Stepwise replacements in a minibinder against Sigma-W factor

The target was Sigma-W factor from Gammaproteobacteria.

Target sequence: METDEELVRRALKGGNHHYGVLIQRYADYLFGLGMRLTAGNRELAEDISQQSFLKSYSYLKSFDSRKTYKYWLTGIAVNCFKDMIKKEQKYTDLEAGNEPSYVPQLEGNTGFFCLIKPLTEDEKILFTLKYIYDYQVSDLADFLDLKPGTVKSKISRALEKLK

Starting binder, 91 residues: DEYREVYKGQLQVQINKYLRSKNPLLREKAKAFLAELEKAAGSAPTGDVDKVDFSGFSESEVKSAYKAFLKLMRKAEKEAYRQEKAKKYYQ

Computed backbone of the complex, before any changes:
């Protein structure tokens, strides 16, 4: 099994095939992340995944190998979420509620989606990345361009909202 | 055609996901879409999206196929949910 770094290196040499392997490797991760960040908004989660792969491909030459590809891709996805929520926040505030649908990949996550719905965008990111994906406070500070103390404070406030 | 491979990879992943769905309506919709994609590509009807020859499609055509598939499956998921609720009333 090729490493992410080897796949990136080959993709940069004109191997579009190898970027396809990265998509296969991380598609479920990005979709799951988007679903959790959006509290179950399927369409927005699909958009986050699509934009994340487009941006990752477009900026592949800028990949910082001091971090893992997964870490780098996660940072892109967080920024995509923030950008899309600003646009969708306006639209979503006018259209209350989501239509029920069957989501077989994420059966058993309905409680989590309801739990985080009252959280702000930053709180959703911090709570999800810390408790579902085990990122450290320093990683979260980097993803959101916040001081570690601010990250800790926001996590504490998110926990108070969740009882 | 800079992003053609990105849309192709995403389409392949999505079709494969629904071909493995435990819900038969979702599997059937994915199979039907793949069959149409195979026809449009002039590819053999293998039932394997990874064997479809996308070389005859432009980036915009692959993007359109990907978005069409997502739209189809979102609609199918709403239908699957309605069918599951209806079963409760007849069982």
């Amino acid at each position: 099994m090729e490493t992410d770094e080897e796949l990136v290196r080959r993709a940069l040499k004109g191997g579009n095939h190898h970027y396809g392997v990265l998509i296969q490797r991380y598609a479920d991760y990005l979709f799951g992340l988007g679903m959790r960040l959006t509290a179950g908004n399927r369409e927005l989660a699909e958009d986050i995944s699509q934009q994340s792969f487009l941006k990752s491909y477009s900026y592949l030459k800028s990949f910082d190998s001091r971090k893992t590809y997964k870490y780098w891709l996660t940072g892109i996805a967080v920024n995509c979420f923030k950008d899309m929520i600003k646009k969708e926040q306006k639209y979503t505030d006018l259209e209350a509620g989501n239509e029920p649908s069957y989501v077989p990949q994420l059966e058993g996550n309905t409680g989590f989606f309801c739990l985080i719905k009252p959280l702000t965008e930053d709180e959703k990111i911090l709570f999800t990345l810390k408790y579902i994906y085990d990122y450290q406070v320093s990683d979260l500070a980097d993803f959101l361009d916040l001081k570690p103390g601010t990250v800790k404070s926001k996590i504490s406030r998110a926990l108070e909202k969740l009882k | 055609d800079e992003y053609r491979e990105v849309y192709k990879g995403q389409l392949q992943v999505q079709i494969n996901k629904y071909l493995r769905s435990k819900n038969p309506l979702l599997r059937e919709k994915a199979k039907a879409f793949l069959a149409e994609l195979e026809k449009a590509a002039g590819s053999a009807p293998t039932g394997d999206v990874d064997k479809v020859d996308f070389s005859g499609f432009s980036e915009s055509e692959v993007k359109s196929a990907y978005k069409a598939f997502l739209k189809l499956m979102r609609k199918a998921e709403k239908e699957a949910y309605r069918q599951e609720k209806a079963k409760k009333y007849y069982q």

All structures and outcomes here were computed, and none was confirmed by experiment.

Step 1 was Lys17Ala, in the binder's first helix, where the lysine lay against target Gln105 and hydrogen-bonded to it. In comparison to the running best, then the starting design, the binder carrying Lys17Ala showed a large loss of predicted affinity. The variant could not be placed reliably on the target, leaving no contacts to read. Alanine has neither the reach nor the polar tip of lysine, so the link to Gln105 may have helped hold the binder in position. Lys17 was retained.

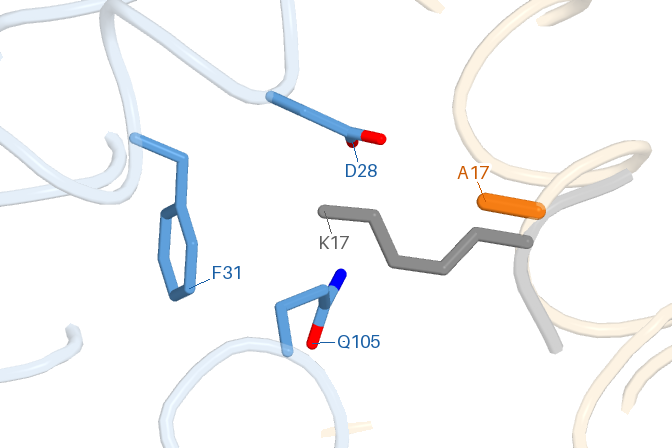
Lys17Ala with target Asp28, Phe31 and Gln105, showing the old side chain in gray, the new one in orange and target residues in blue. The close-ups each come from a single predicted structure, whose polar contacts are dashed; the description keeps to bonds found in a majority of the models.

Step 2, Leu70Ala, shortened a third-helix leucine that rested on target Glu46. For this variant, the predicted affinity declined. Ala70 only grazed Glu46, and elsewhere binder Lys17 lost target Gln105 and binder Asn23 lost target Tyr102. The leucine's bulk probably helped seat the binder as a whole, and it stayed.

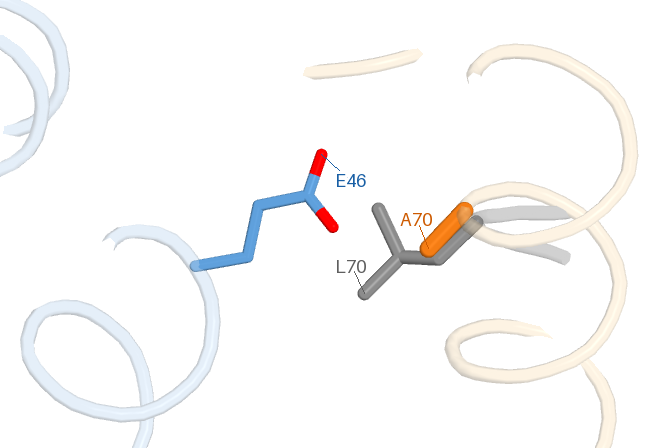
Leu70Ala beside target Glu46.

Step 3 was Glu77Ser, in the third helix. The glutamate formed a salt bridge with target Arg42, leaned on target Tyr102 and shared a backbone-to-backbone hydrogen bond with that tyrosine. On this replacement, predicted binding went up sharply. Ser77 kept the backbone bond and made hydrogen bonds to Arg42 and to the Tyr102 backbone. Binder Lys67 gained a salt bridge with target Asp47 and binder Tyr81 reached Tyr102, although binder Lys17 no longer lay against target Gln105. A small polar side chain may have let the helix settle more snugly while still satisfying the arginine. This variant became the running best.

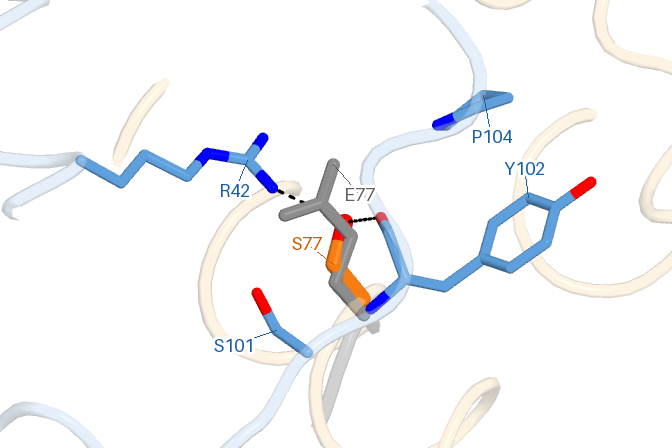
Glu77Ser with target Arg42, Ser101, Tyr102 and Pro104.

Step 4, Gln10His, changed a first-helix residue that sat among target Ile23, Gln50 and Phe53. Per the model, Gln10His probably lowered affinity by a wide margin. His10 kept those neighbors and added target Ser49, while binder Val13 and Tyr18 picked up target Ala27 and Pro104, respectively. However, binder Lys17 lost its hydrogen bond to target Gln105, and binder Arg74 and Tyr81 drew away from target Arg42 and Tyr102. The rigid ring may have fitted less easily than a flexible chain and shifted the binder. The replacement was dropped.

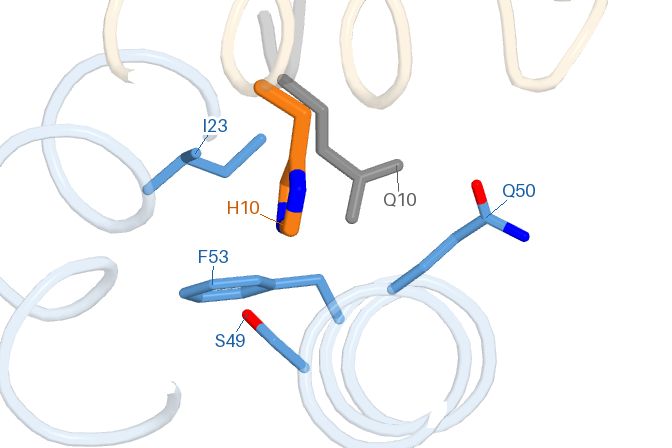
Gln10His among target Ile23, Ser49, Gln50 and Phe53.

Step 5 was Glu5Leu/Tyr66Pro. Glu5, in the binder's first helix, touched target Asn16, and Tyr66, in its third, touched target Gln50. The variant's modelled binding fell far short of the running best, and no dependable bound arrangement emerged. Proline lacks the backbone hydrogen-bond donor that a helix needs, making it the likelier cause, but the two replacements were not tested apart. Neither was kept.

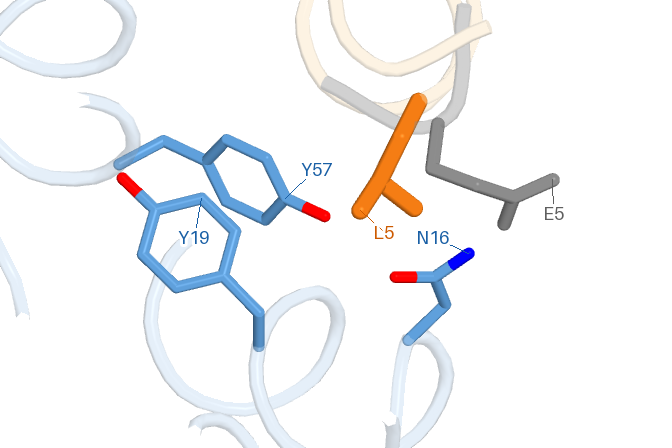
Glu5Leu with target Asn16, Tyr19 and Tyr57.

Step 6, Leu26Phe, enlarged a second-helix residue lying against target Tyr102. Compared with the running best, the binder carrying Leu26Phe showed a loss of computed affinity. Phe26 touched target Pro104 as well as Tyr102, and binder Lys17 again rested on target Gln105, but binder Asn23 and Tyr81 both lost Tyr102. The larger ring possibly crowded the other residues around that tyrosine. Leu26 stayed.

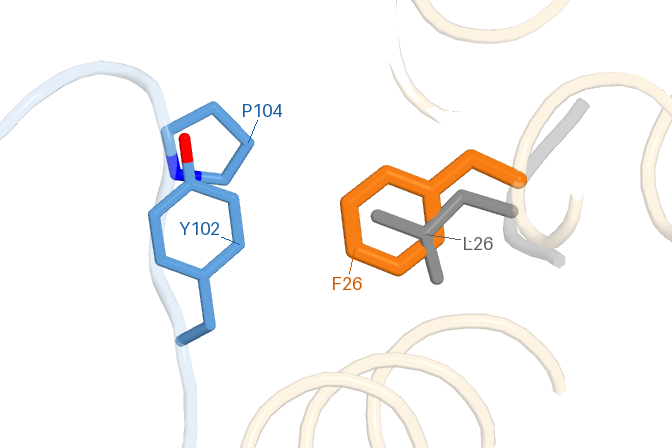
Leu26Phe beside target Tyr102 and Pro104.

Step 7 was Lys67Arg, in the third helix, where the lysine made a salt bridge with target Asp47 and a hydrogen bond to target Gln50. For the Lys67Arg variant, predicted affinity held about steady. Arg67 kept the hydrogen bond without the salt bridge, and binder Gln10 lost contact with Gln50. The salt bridge therefore seemed to contribute little, as is common for charge pairs open to water. The running best was unchanged.

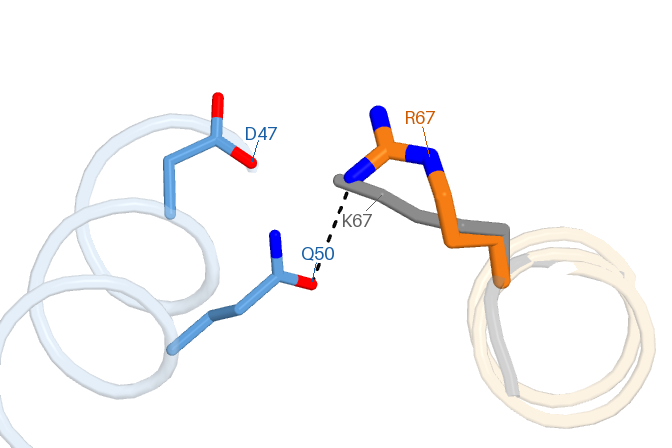
Lys67Arg with target Asp47 and Gln50.

Step 8 was Glu2Met/Tyr81Phe. Glu2, in the binder's opening loop, just brushed target Tyr57 and Ser58, while Tyr81, in its third helix, lay along target Pro100, Ser101 and Tyr102. With this pair, modelled binding went down. Met2 settled on Ser58, Phe81 kept the tyrosine's partners, and binder Lys78 gained contact with Ser101. These contacts did not explain the decline, which could not be assigned to either replacement. Both were discarded.

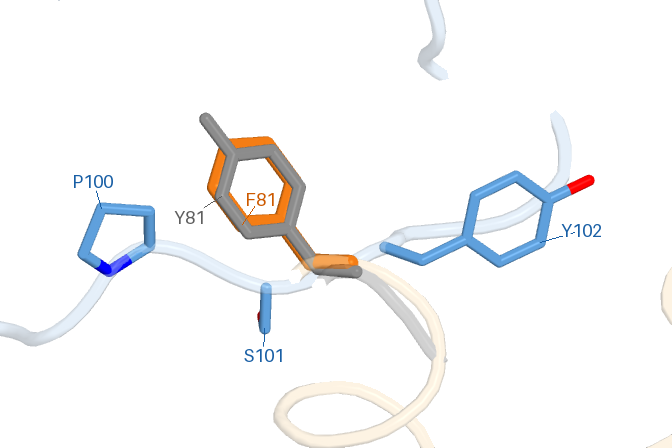
Tyr81Phe alongside target Pro100, Ser101 and Tyr102.

Step 9, Glu84Trp, altered a third-helix position with no lasting target contact. According to the model, Glu84Trp probably reduced affinity a great deal. Trp84 found no stable partner either, and the only contact change was that binder Tyr18 met target Pro104. The contacts left so large a loss unexplained. Glu84 was retained.

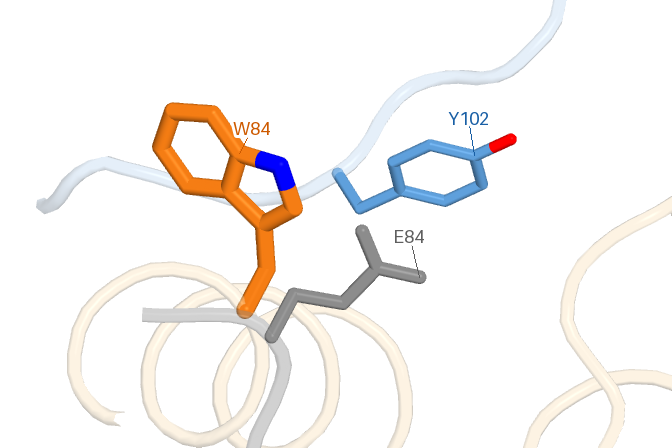
Glu84Trp with target Tyr102.

Step 10 was Gly9Phe, in the first helix, where the glycine made only glancing contact with target Ile23. The Gly9Phe variant's predicted binding outperformed the running best. The new ring lay on target Asn16 and Gly20, and binder Lys17 gained a salt bridge with target Asp28. Having no side chain, Gly20 probably left a hollow on the target helix that the ring could cover. Removing a flexible glycine may also have steadied the binder's own helix. Gly9Phe joined Glu77Ser in the running best.

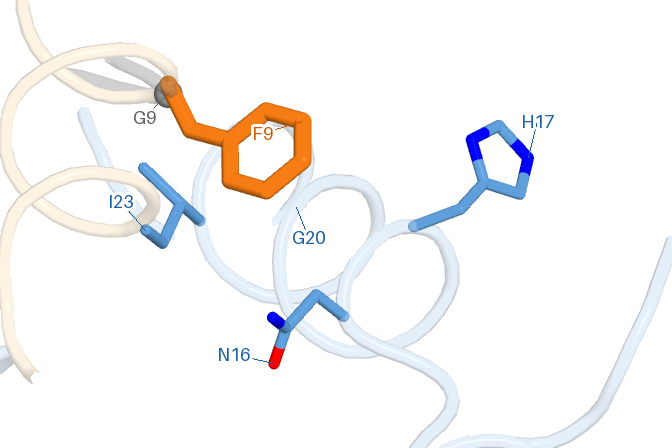
Gly9Phe with target Asn16, His17, Gly20 and Ile23.

Step 11 was Tyr18Trp/Lys78His. Tyr18, in the binder's first helix, hydrogen-bonded to target Arg42, and Lys78, in its third, rested against target Glu99. Relative to the running best, the binder carrying both showed a loss of predicted affinity. Trp18 lay on target Pro104 instead, while His78 touched target Ser101 and hydrogen-bonded to the backbone of target Pro100. These contacts apparently did not make up for the old ones, though either replacement could have been responsible. The pair was not carried forward.

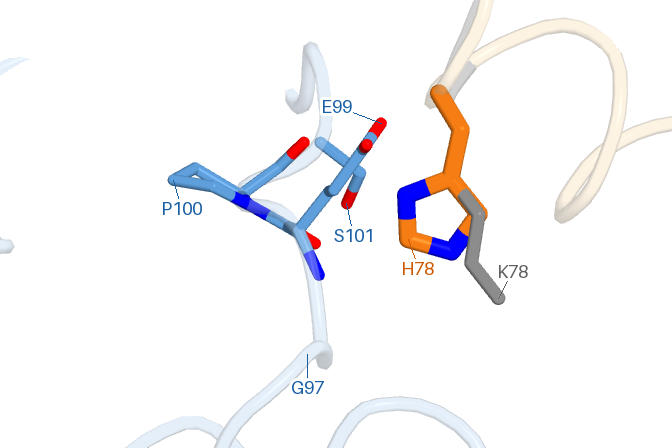
Lys78His with target Gly97, Glu99, Pro100 and Ser101.

Step 12 was Gln10Met/Asn16Lys, both in the first helix. Gln10 at this point touched target Ile23 and Gln50, and the binder's Asn16 had no consistent partner. For this variant, the computed affinity improved. Met10 reached target Phe53 in addition to Ile23 and Gln50, Lys16 skimmed target Gln24, and binder Glu5 lost target Asn16. Methionine is nonpolar and, unlike the histidine tried earlier, flexible, so it may have adapted well to the isoleucine and phenylalanine. A contribution from Lys16 could not be ruled out. Both replacements entered the running best.

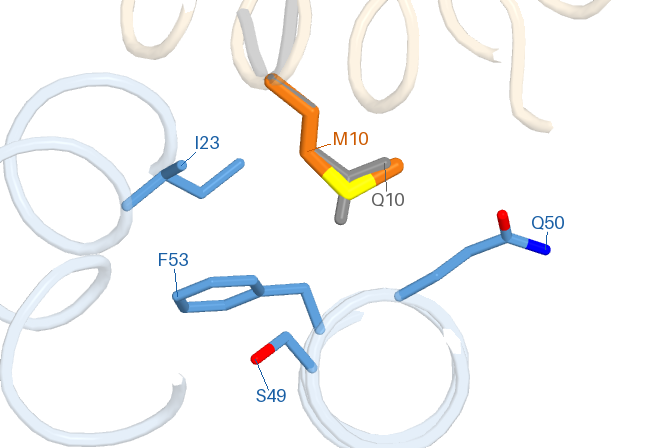
Gln10Met among target Ile23, Ser49, Gln50 and Phe53.

Step 13, Tyr3Val, was in the opening loop, where the tyrosine lay across target Leu54 and Tyr57 and hydrogen-bonded to target Ser58. Here, predicted binding went down. Val3 kept only a faint contact with Leu54. Binder Glu2 moved onto Tyr57 and binder Tyr7 hydrogen-bonded to target Gln50, while binder Tyr81 lost target Tyr102. Valine was probably too short to cover this patch, and it had no hydroxyl to offer Ser58. Tyr3 stayed.

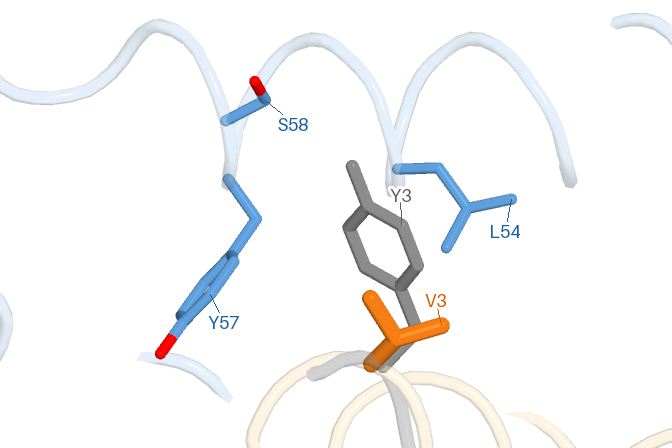
Tyr3Val with target Leu54, Tyr57 and Ser58.

Step 14 was Phe9Met/Tyr66Leu. In the binder's first helix Phe9 covered target Asn16, His17, Gly20 and Ile23, and in its third Tyr66 touched target Gln50. The variant's modelled binding roughly paralleled the running best. Met9 covered much the same patch, trading His17 for target Tyr19, and Leu66 still met Gln50. Binder Met10 gained target Leu54, whereas binder Val6 lost Tyr19, binder Tyr7 lost Gln50 and binder Lys67 lost its salt bridge with target Asp47. Both positions seemed to accept other sizeable nonpolar side chains, although opposing effects could have cancelled. The running best stood.

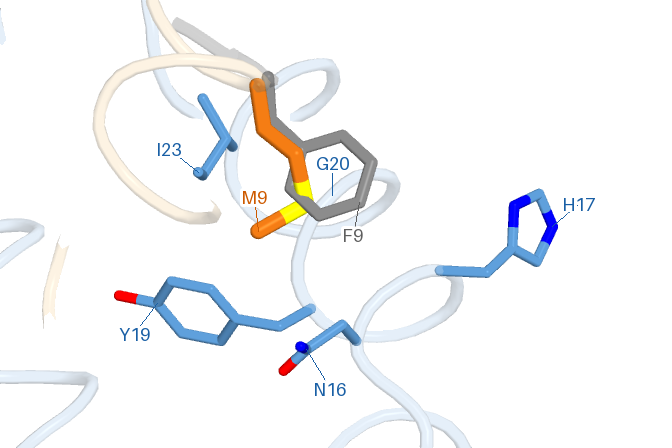
Phe9Met with target Asn16, His17, Tyr19, Gly20 and Ile23.

Step 15, Arg82Lys, exchanged a third-helix arginine that formed a salt bridge with target Glu99. Per the model, Arg82Lys probably left affinity much as it was. Lys82 held no persistent target contact, and binder Glu5 regained target Asn16. This salt bridge also appeared dispensable. The replacement was not adopted.

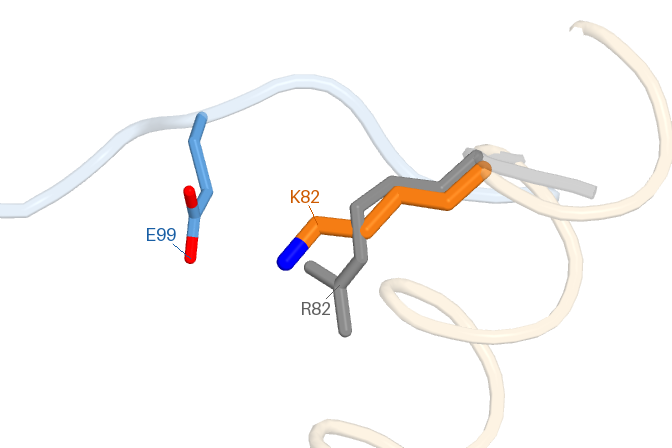
Arg82Lys with target Glu99.

The best design overall came from step 12. It carried Gly9Phe/Gln10Met/Asn16Lys/Glu77Ser, had a confidently modelled interface and was predicted to bind far better than the start.

Final sequence: DEYREVYKFMLQVQIKKYLRSKNPLLREKAKAFLAELEKAAGSAPTGDVDKVDFSGFSESEVKSAYKAFLKLMRKASKEAYRQEKAKKYYQ

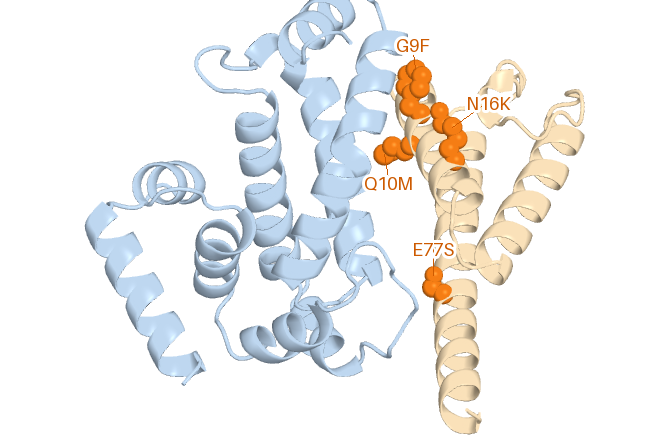
The whole final complex, with the target in pale blue, the binder in pale orange and the side chains that differ from the start as orange spheres.

Against the target's helices, the predictions favored large, mostly nonpolar binder side chains: a tyrosine at position 3 for target Leu54, Tyr57 and Ser58, a phenylalanine or perhaps methionine at 9 over target Gly20, and a leucine at 70 against target Glu46. At position 10 they favored a flexible methionine near target Ile23 and Phe53, though it was tested only together with binder Lys16. On the polar side, they favored a long lysine at 17 for target Asp28 and Gln105, and a small serine at 77 bonding to target Arg42 and the backbone of target Tyr102, with binder Leu26 and Tyr81 gathered around that loop residue.

The predictions disfavored trimming binder positions 3, 17 or 70, and placing histidine at 10, phenylalanine at 26 or tryptophan at 84. Proline at 66 and the replacements at 2, 5, 18, 78 and 81 also fared poorly, but were seen only in pairs. The salt bridges from binder positions 67 and 82 seemed to matter little, and added contacts often failed to raise predicted affinity when those at target Tyr102 or Gln105 were disturbed.